The target is a tail assembly protein: MIVTVQHLHTVPTWTTRQGYCHGRAREFFRRHGLDWMAFLQNGIEADLLIATGDALALKLVEHARQEVADGR

The starting antibody Fv, with its heavy chain (HC) and light chain (LC) each numbered sequentially: VH: QVQLVQSGAEVKKPGSSVKVSCKASGGTDTINIVSWVRQAPGQGLEYLGWIVPLYGFAKYNEKFKGRVTITADKSTSTAYMELSSLRSEDTAVYYCARLDFGYYSDLDEFDYWGQGTMVTVSS VL: DVVMTQSPLSLPVTLGQPASISCRSSQSLVDSFGDNYLYWFQQRPGQSPRRLIYKASNRDSGVPDRFSGSGSGTDFTLKISRVEAEDVGVYYCMQDYVFPYTFGQGTKLEIK

Backbone model:
Amino acid sequence: MIVTVQHLHTVPTWTTRQGYCHGRAREFFRRHGLDWMAFLQNGIEADLLIATGDALALKLVEHARQEVADGR
Amino acid sequence: QVQLVQSGAEVKKPGSSVKVSCKASGGTDTINIVSWVRQAPGQGLEYLGWIVPLYGFAKYNEKFKGRVTITADKSTSTAYMELSSLRSEDTAVYYCARLDFGYYSDLDEFDYWGQGTMVTVSS
Amino acid sequence: DVVMTQSPLSLPVTLGQPASISCRSSQSLVDSFGDNYLYWFQQRPGQSPRRLIYKASNRDSGVPDRFSGSGSGTDFTLKISRVEAEDVGVYYCMQDYVFPYTFGQGTKLEIK
């Protein structure tokens, strides 16, 4: 299952605003050896995000699964 | 309040395997990581690996790769750690824990630890 | 692996006096946003570990305010402003910046 930049923009947070910060997400990708530019262009396999063990990455994967199930 | 209850103490011979269970109760959060940490007598803490029970995805400290297997059964809210080819230096208390890792701008969950499982490996 | 080095390894302290524990990592644990991936745990005698501090300086809920964490990058400090009898135990720093996650050797705090 592919997690996209649109999923990153729409993931619920603890505030009324949706989405994770691009700057912090890019730093996360760098820390885990994930390709940020490829993600912006093509998305990323959910398993690669799960493999990081990061709590916010896991929430993003769950959001993406829900969005794909809803046809988004 | 989440509670993690582990299986009882085990005495094993070198070369055998042990499987320790960790049953979670009291929580409904489905997105979490269960970690496994050990502590040899009189020694510090050593991280073995983790599992995301929802996805069945596990990651292992390379030191233990090939000997450690971490699994989960979502239907019983139980995680398992199996250590094979036991050696005397594997004698330790084995803990399961729910810990949040990585970047998290609003960390509001407590850590939860099992009570520990003593595994003694002796000839 | 990231090596976490604590000092001192043994810390006898008089009740009511301050205590300070140092933790040094073999590589930087800070990201470009200033977040430090460093944690402090307490293990009381005969008990499981308990997290005290996350991200170097943030106290977990229910942790007394006499505990504080500071530092950035490679050098971190846990301070107890006034040691109480219940603070006896072993204190560990831990990093989750790079897998495998690693702990310091532990600092045994005792009342003298």

All structures and binding outcomes here are computed, not measured.

HC V52, in CDR-H2, rests against L58 on a target helix. What does HC V52Y do?

Prediction: Predicted affinity falls, and the starting design remains the running best. The variant cannot be placed reliably on the target, perhaps because a tyrosine ring is too large for the space valine fills.

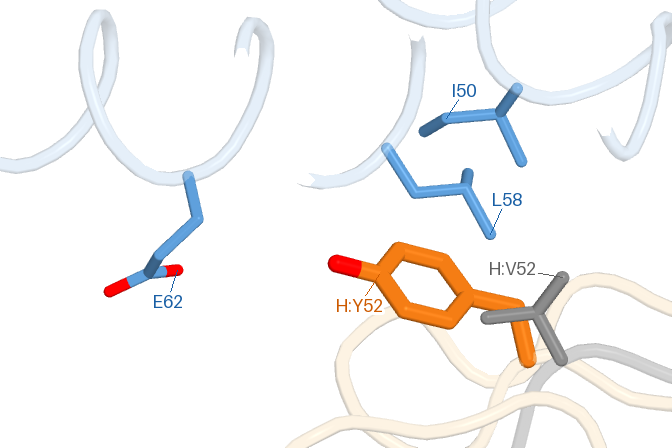
HC V52Y near target I50, L58 and E62, with the old side chain gray, the new one orange and target residues blue. Only one of the repeated predictions is pictured each time, with dashes for its possible hydrogen bonds; a bond that most other predictions lack is treated as absent in the text.

HC I31 (CDR-H1) touches target L58 and E62, while HC N32 has no lasting partner. In CDR-H3, HC G102 grazes target R31 and D54, and HC Y103 hydrogen-bonds to target R24 and D54. What follows from combining HC I31L, N32Y, G102S and Y103D?

Prediction: Predicted affinity rises, and all four substitutions enter the running best. The leucine keeps both contacts and adds target K59, the serine brushes target D54, A55 and L56, and the other two make no consistent contact. Leucine may fit the helix better, but no single substitution can be credited.

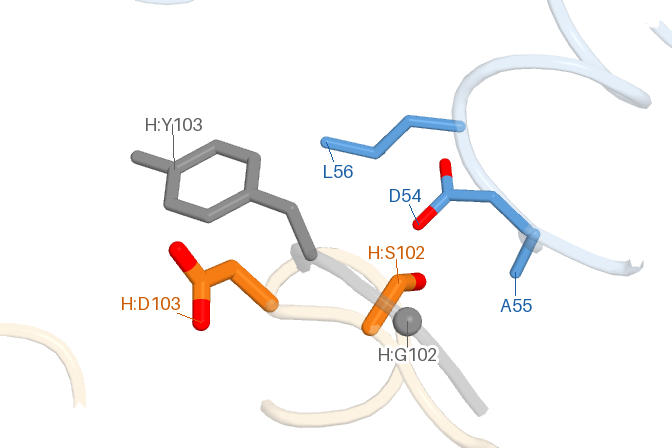
HC Y103D and G102S beside target D54, A55 and L56, with the old binder overlaid on the new pose.

HC F57, in CDR-H2, lies against target I50 and A51. Does adding a hydroxyl through HC F57Y matter?

Prediction: Predicted affinity is about the same, so phenylalanine stays. Tyrosine touches the same pair, suggesting that the shared ring does the work.

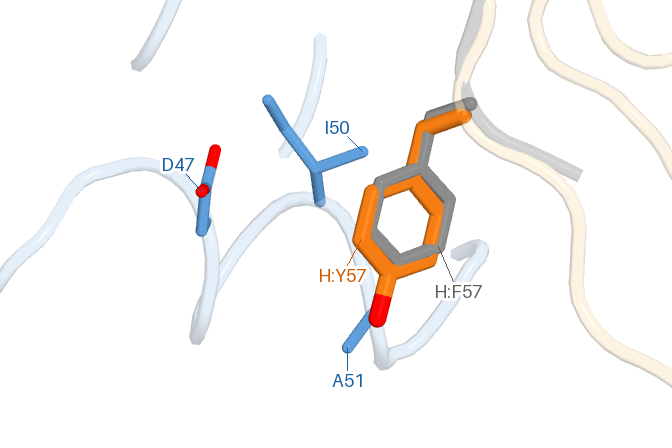
HC F57Y with target D47, I50 and A51.

Nearby, HC Y55 contacts target I50, V61 and R65 and hydrogen-bonds to target E62. What happens when HC Y55F removes its hydroxyl?

Prediction: Predicted affinity rises sharply, making this the running best. The hydrogen bond is gone, but the ring now nestles among target I50, L58, V61, E62 and R65. Elsewhere, HC Y104 reaches target W14, and LC S32 gains a backbone hydrogen bond with target E27. This largely nonpolar patch probably suits a plain ring, since taking a hydroxyl out of water can cost more than its hydrogen bond repays.

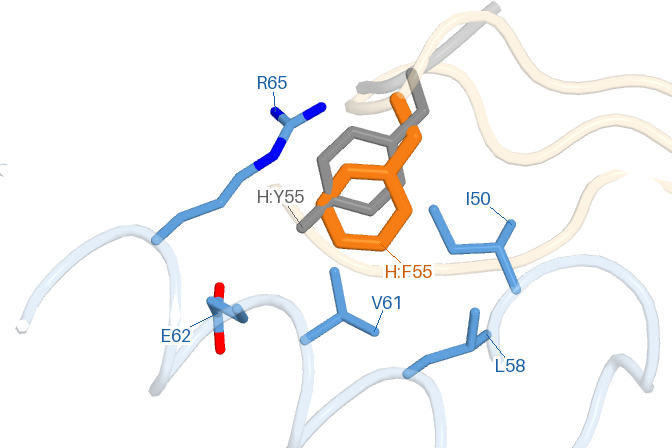
HC Y55F among target I50, L58, V61, E62 and R65.

HC F57 now touches target D47 as well as I50 and A51. How does HC F57Y fare in this setting?

Prediction: There is little change in predicted affinity, and the variant is set aside. The ring keeps target I50 and A51, apparently the contacts that matter, but leaves D47. HC Y104 also loses target W14.

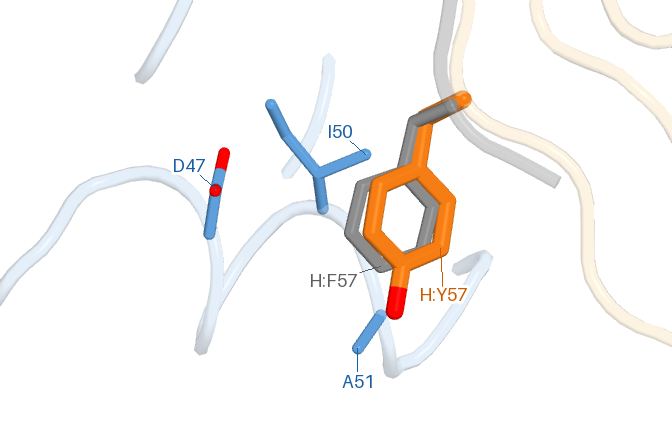
HC F57Y beside target D47, I50 and A51.

LC V98, in CDR-L3, has no regular contact with the target. What if LC V98G removes its side chain?

Prediction: Predicted affinity holds level, and the running best stands. Glycine finds no partner either, so this side chain seems to contribute little.

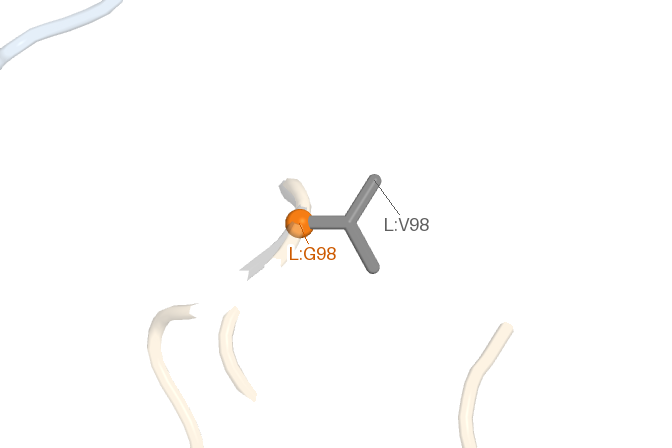
LC V98G, with no target residue close enough to draw.

HC I33 (CDR-H1) touches target G53 and L58. In CDR-L1, LC D31 sits against the like-charged target E27, and LC F33 covers target G23, R24 and E27. LC D96 (CDR-L3) grazes target R31. What comes of HC I33Q with LC D31N, F33Q and D96E?

Prediction: Predicted affinity is far lower, and none is kept. The binder shifts: HC Q33 hydrogen-bonds to the target G53 backbone, LC N31 disengages, and LC Q33 retains only target E27. LC E96 and HC D103 both form salt bridges with target R31. The new polar links may not repay the lost hydrophobic contact, though the causes cannot be separated.

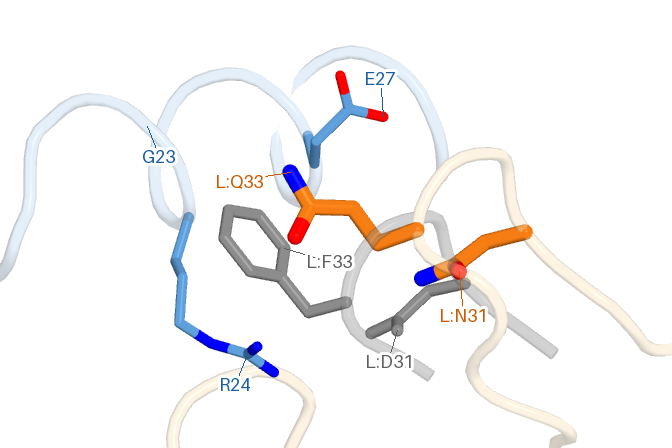
LC F33Q and D31N with target G23, R24 and E27.

HC D29 (CDR-H1) has no stable partner, HC I33 meets target G53 and L58, and HC Y104 (CDR-H3) meets target W14 and L56. LC Y97 (CDR-L3) lies against target R31 and shares a backbone hydrogen bond with it. How do HC D29P, I33F and Y104S fare alongside LC Y97T?

Prediction: Predicted affinity falls steeply, leaving the running best in place. HC F33 keeps only target G53, the other new residues make no lasting contact, and HC L31 loses target E62. Lost packing at several sites plausibly adds up.

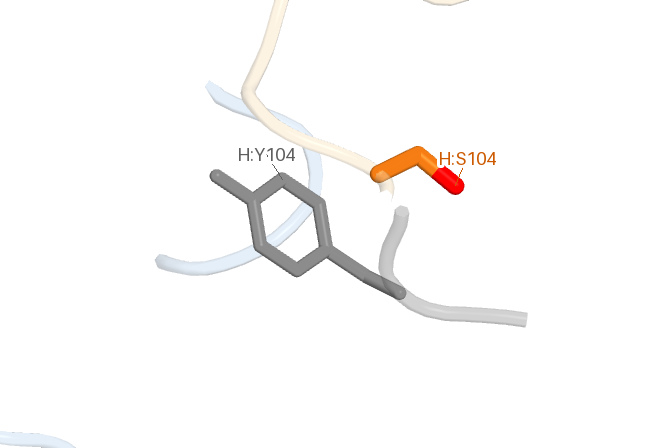
HC Y104S, with the old binder overlaid on the new pose and no target residue near enough to draw.

LC D35, in CDR-L1, forms a salt bridge with target R24. What does neutralizing it with LC D35Q do?

Prediction: Predicted affinity hardly moves, and aspartate stays. Glutamine only skims target R24, while HC D103 gains contacts, including a salt bridge with target R31. Either these compensate, or the original bridge is worth little.

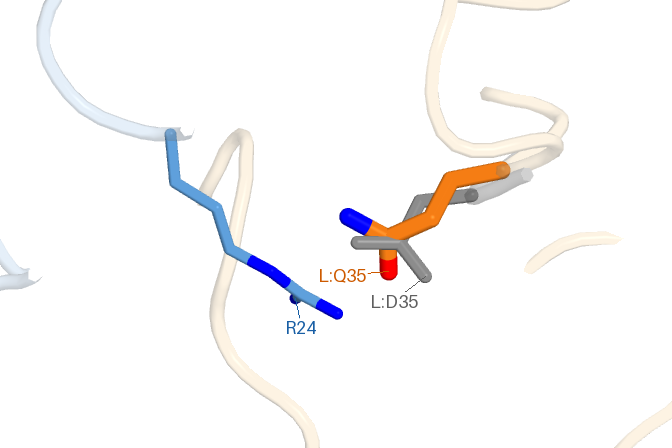
LC D35Q beside target R24.

Consider HC F57 again, spanning target D47, I50 and A51. What does the branched side chain of HC F57I do here?

Prediction: Predicted affinity is lower, so the ring is retained. Isoleucine reaches only target I50, and LC S32 loses its backbone hydrogen bond with target E27. Since tyrosine is tolerated, the site seems to favor a broad aromatic face over hydrophobicity alone.

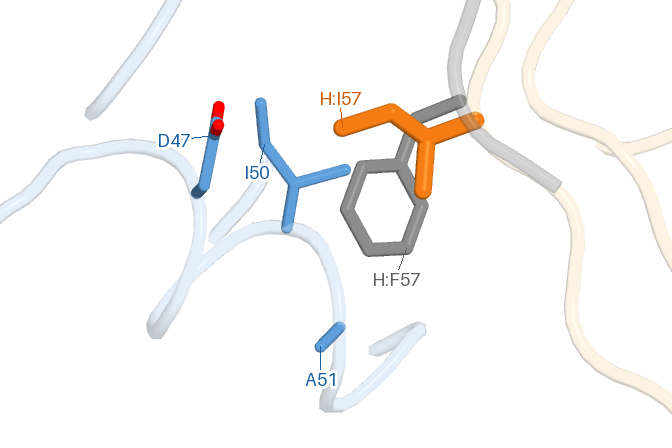
HC F57I with target D47, I50 and A51.

HC G56 sits between the two CDR-H2 phenylalanines without engaging the target. What is the effect of HC G56D?

Prediction: Predicted affinity is higher, and this variant becomes the running best. The aspartate has no steady partner on the target, and HC Y104 loses target L56, so the contacts do not explain the gain.

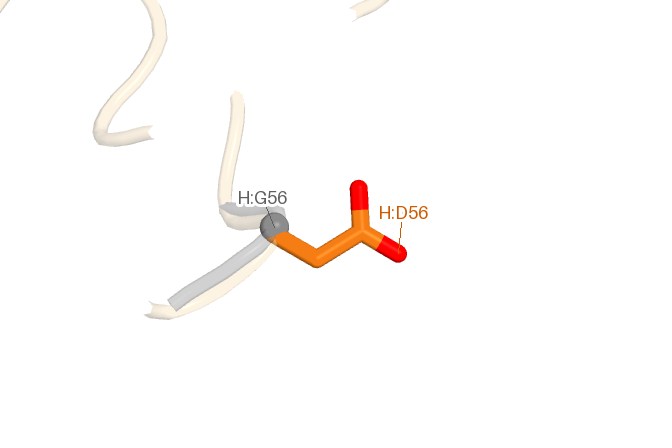
HC G56D, with no target residue within drawing range.

With that aspartate next door, HC F57 still meets target D47, I50 and A51. What does HC F57Y do now?

Prediction: Predicted affinity is again essentially unchanged, and phenylalanine remains. Tyrosine makes the same contacts, its hydroxyl apparently adding nothing.

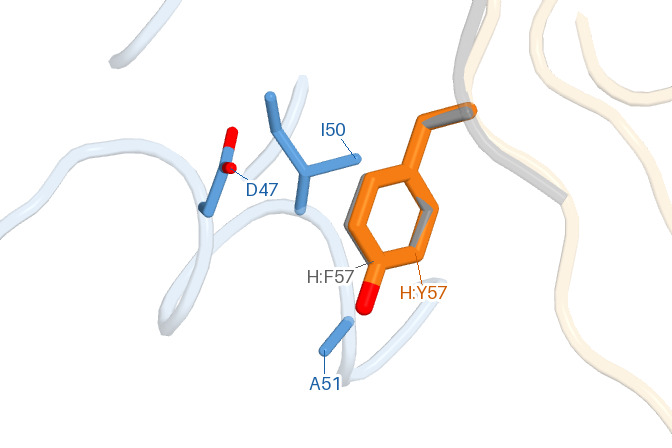
HC F57Y near target D47, I50 and A51.

HC D29 still has no settled contact with the target. Does removing its charge through HC D29S matter?

Prediction: Predicted affinity stays about level, and the substitution is not kept. HC Y104 regains target L56, but the serine stays unengaged, which may explain the indifference.

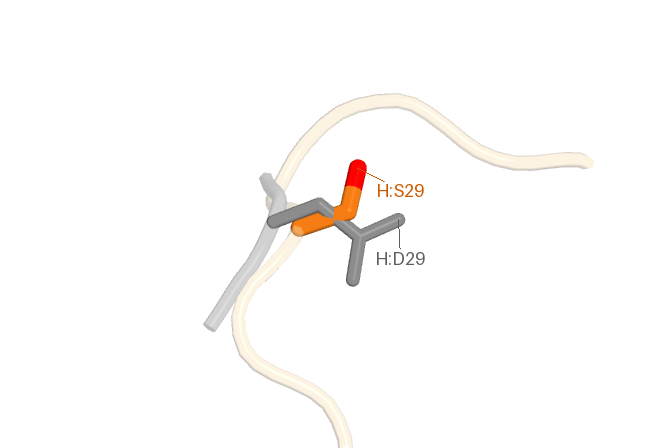
HC D29S, with no target residue close enough to show.

HC L31 touches target L58, K59 and E62, HC V52 touches target L58, and HC F57 covers target D47, I50 and A51. HC Y104 now lacks a consistent partner. What results from HC L31K, V52F, F57A and Y104D together?

Prediction: Predicted affinity falls a long way, and the variant is dropped. No dependable binding arrangement emerges. Crowding at HC 52 and losing the ring at HC 57 would both fit the earlier single substitutions, but neither is isolated here.

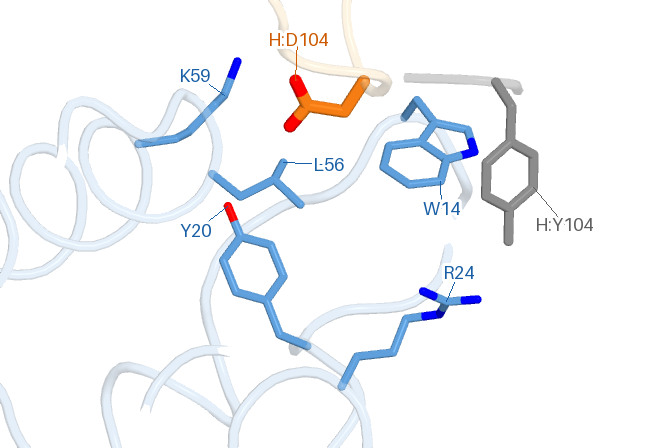
HC Y104D, overlaid on the earlier design's pose, with target W14, Y20, R24, L56 and K59.

HC D108, in CDR-H3, makes no sustained contact with the target. What does HC D108Y bring?

Prediction: Predicted affinity is much the same, and the running best stands. LC Y37 gains a hydrogen bond to target R31, but the new ring finds no partner, so its bulk probably goes unused.

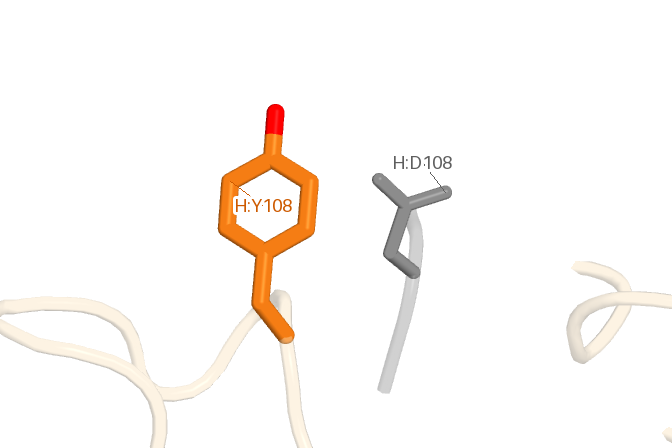
HC D108Y, with the old binder overlaid on the new pose and no target residue in drawing range.

LC Y37, in CDR-L1, leans on the positively charged target R31. What happens when LC Y37D puts a negative charge there?

Prediction: Predicted affinity is much lower, so tyrosine stays. A salt bridge with target R31 does form, but contacts rearrange: HC I33 loses target G53, and LC D31 leaves target E27. A ring lying along the arginine is likely worth more than a charge pair that must shed water to form.

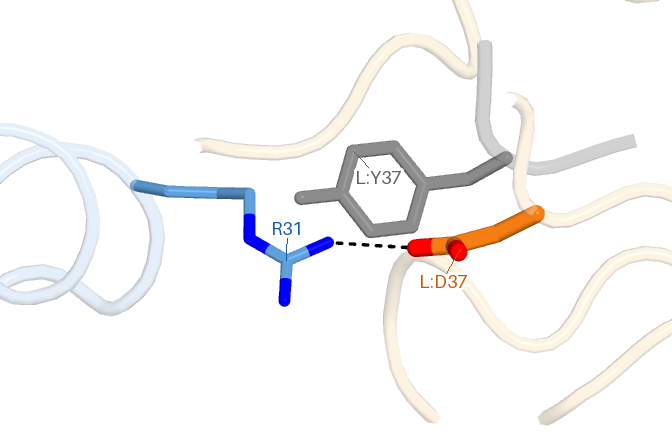
LC Y37D beside target R31.

HC V52 touches target L58, LC S32 hydrogen-bonds to target E27, and LC Y37 and Y97 both lie against target R31. What do HC V52I and LC S32T, Y37F and Y97R do together?

Prediction: Predicted affinity falls sharply, and none is carried forward. HC I52 and LC F37 keep their partners, but LC T32 touches target E27 without the hydrogen bonds, and LC R97 brings a positive charge against target R31. Repulsion and lost hydrogen bonds are plausible causes, though their shares are unknown.

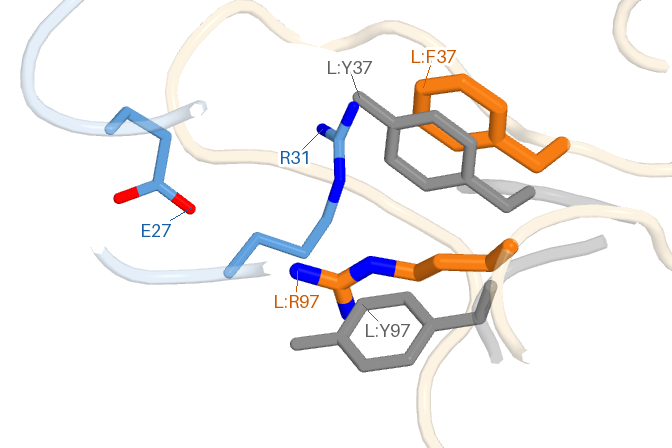
LC Y97R and Y37F with target E27 and R31.

The overall best carries HC I31L, N32Y, Y55F, G56D, G102S and Y103D, and its predicted affinity is far higher than the starting design's: VH: QVQLVQSGAEVKKPGSSVKVSCKASGGTDTLYIVSWVRQAPGQGLEYLGWIVPLFDFAKYNEKFKGRVTITADKSTSTAYMELSSLRSEDTAVYYCARLDFSDYSDLDEFDYWGQGTMVTVSS VL: DVVMTQSPLSLPVTLGQPASISCRSSQSLVDSFGDNYLYWFQQRPGQSPRRLIYKASNRDSGVPDRFSGSGSGTDFTLKISRVEAEDVGVYYCMQDYVFPYTFGQGTKLEIK

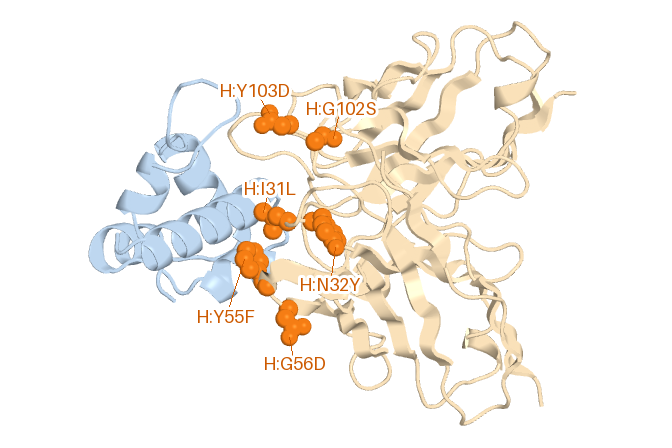
The whole final complex, with the target pale blue, the binder pale orange and side chains that differ from the start as orange spheres.

What, then, does this target want from a binder? The predictions favor nonpolar cover over its helical patch of I50, A51, L58 and V61. Phenylalanine at HC 55 is the clearest single gain, and HC 57 does best with a ring, either phenylalanine or tyrosine. HC L31, I33, W50 and a small HC V52 complete that surface. Aspartate at HC 56 is also favored, for unclear reasons.

On the light chain, the predictions favor keeping LC Y37 against target R31. Combined substitutions suggest, less directly, keeping LC Y97 there too, LC F33 over target G23, R24 and E27, and LC S32 hydrogen-bonded to target E27. They argue against large rings at HC 52, against trading interface rings for short or polar side chains, even to gain a salt bridge, and probably against positive charge beside target R31.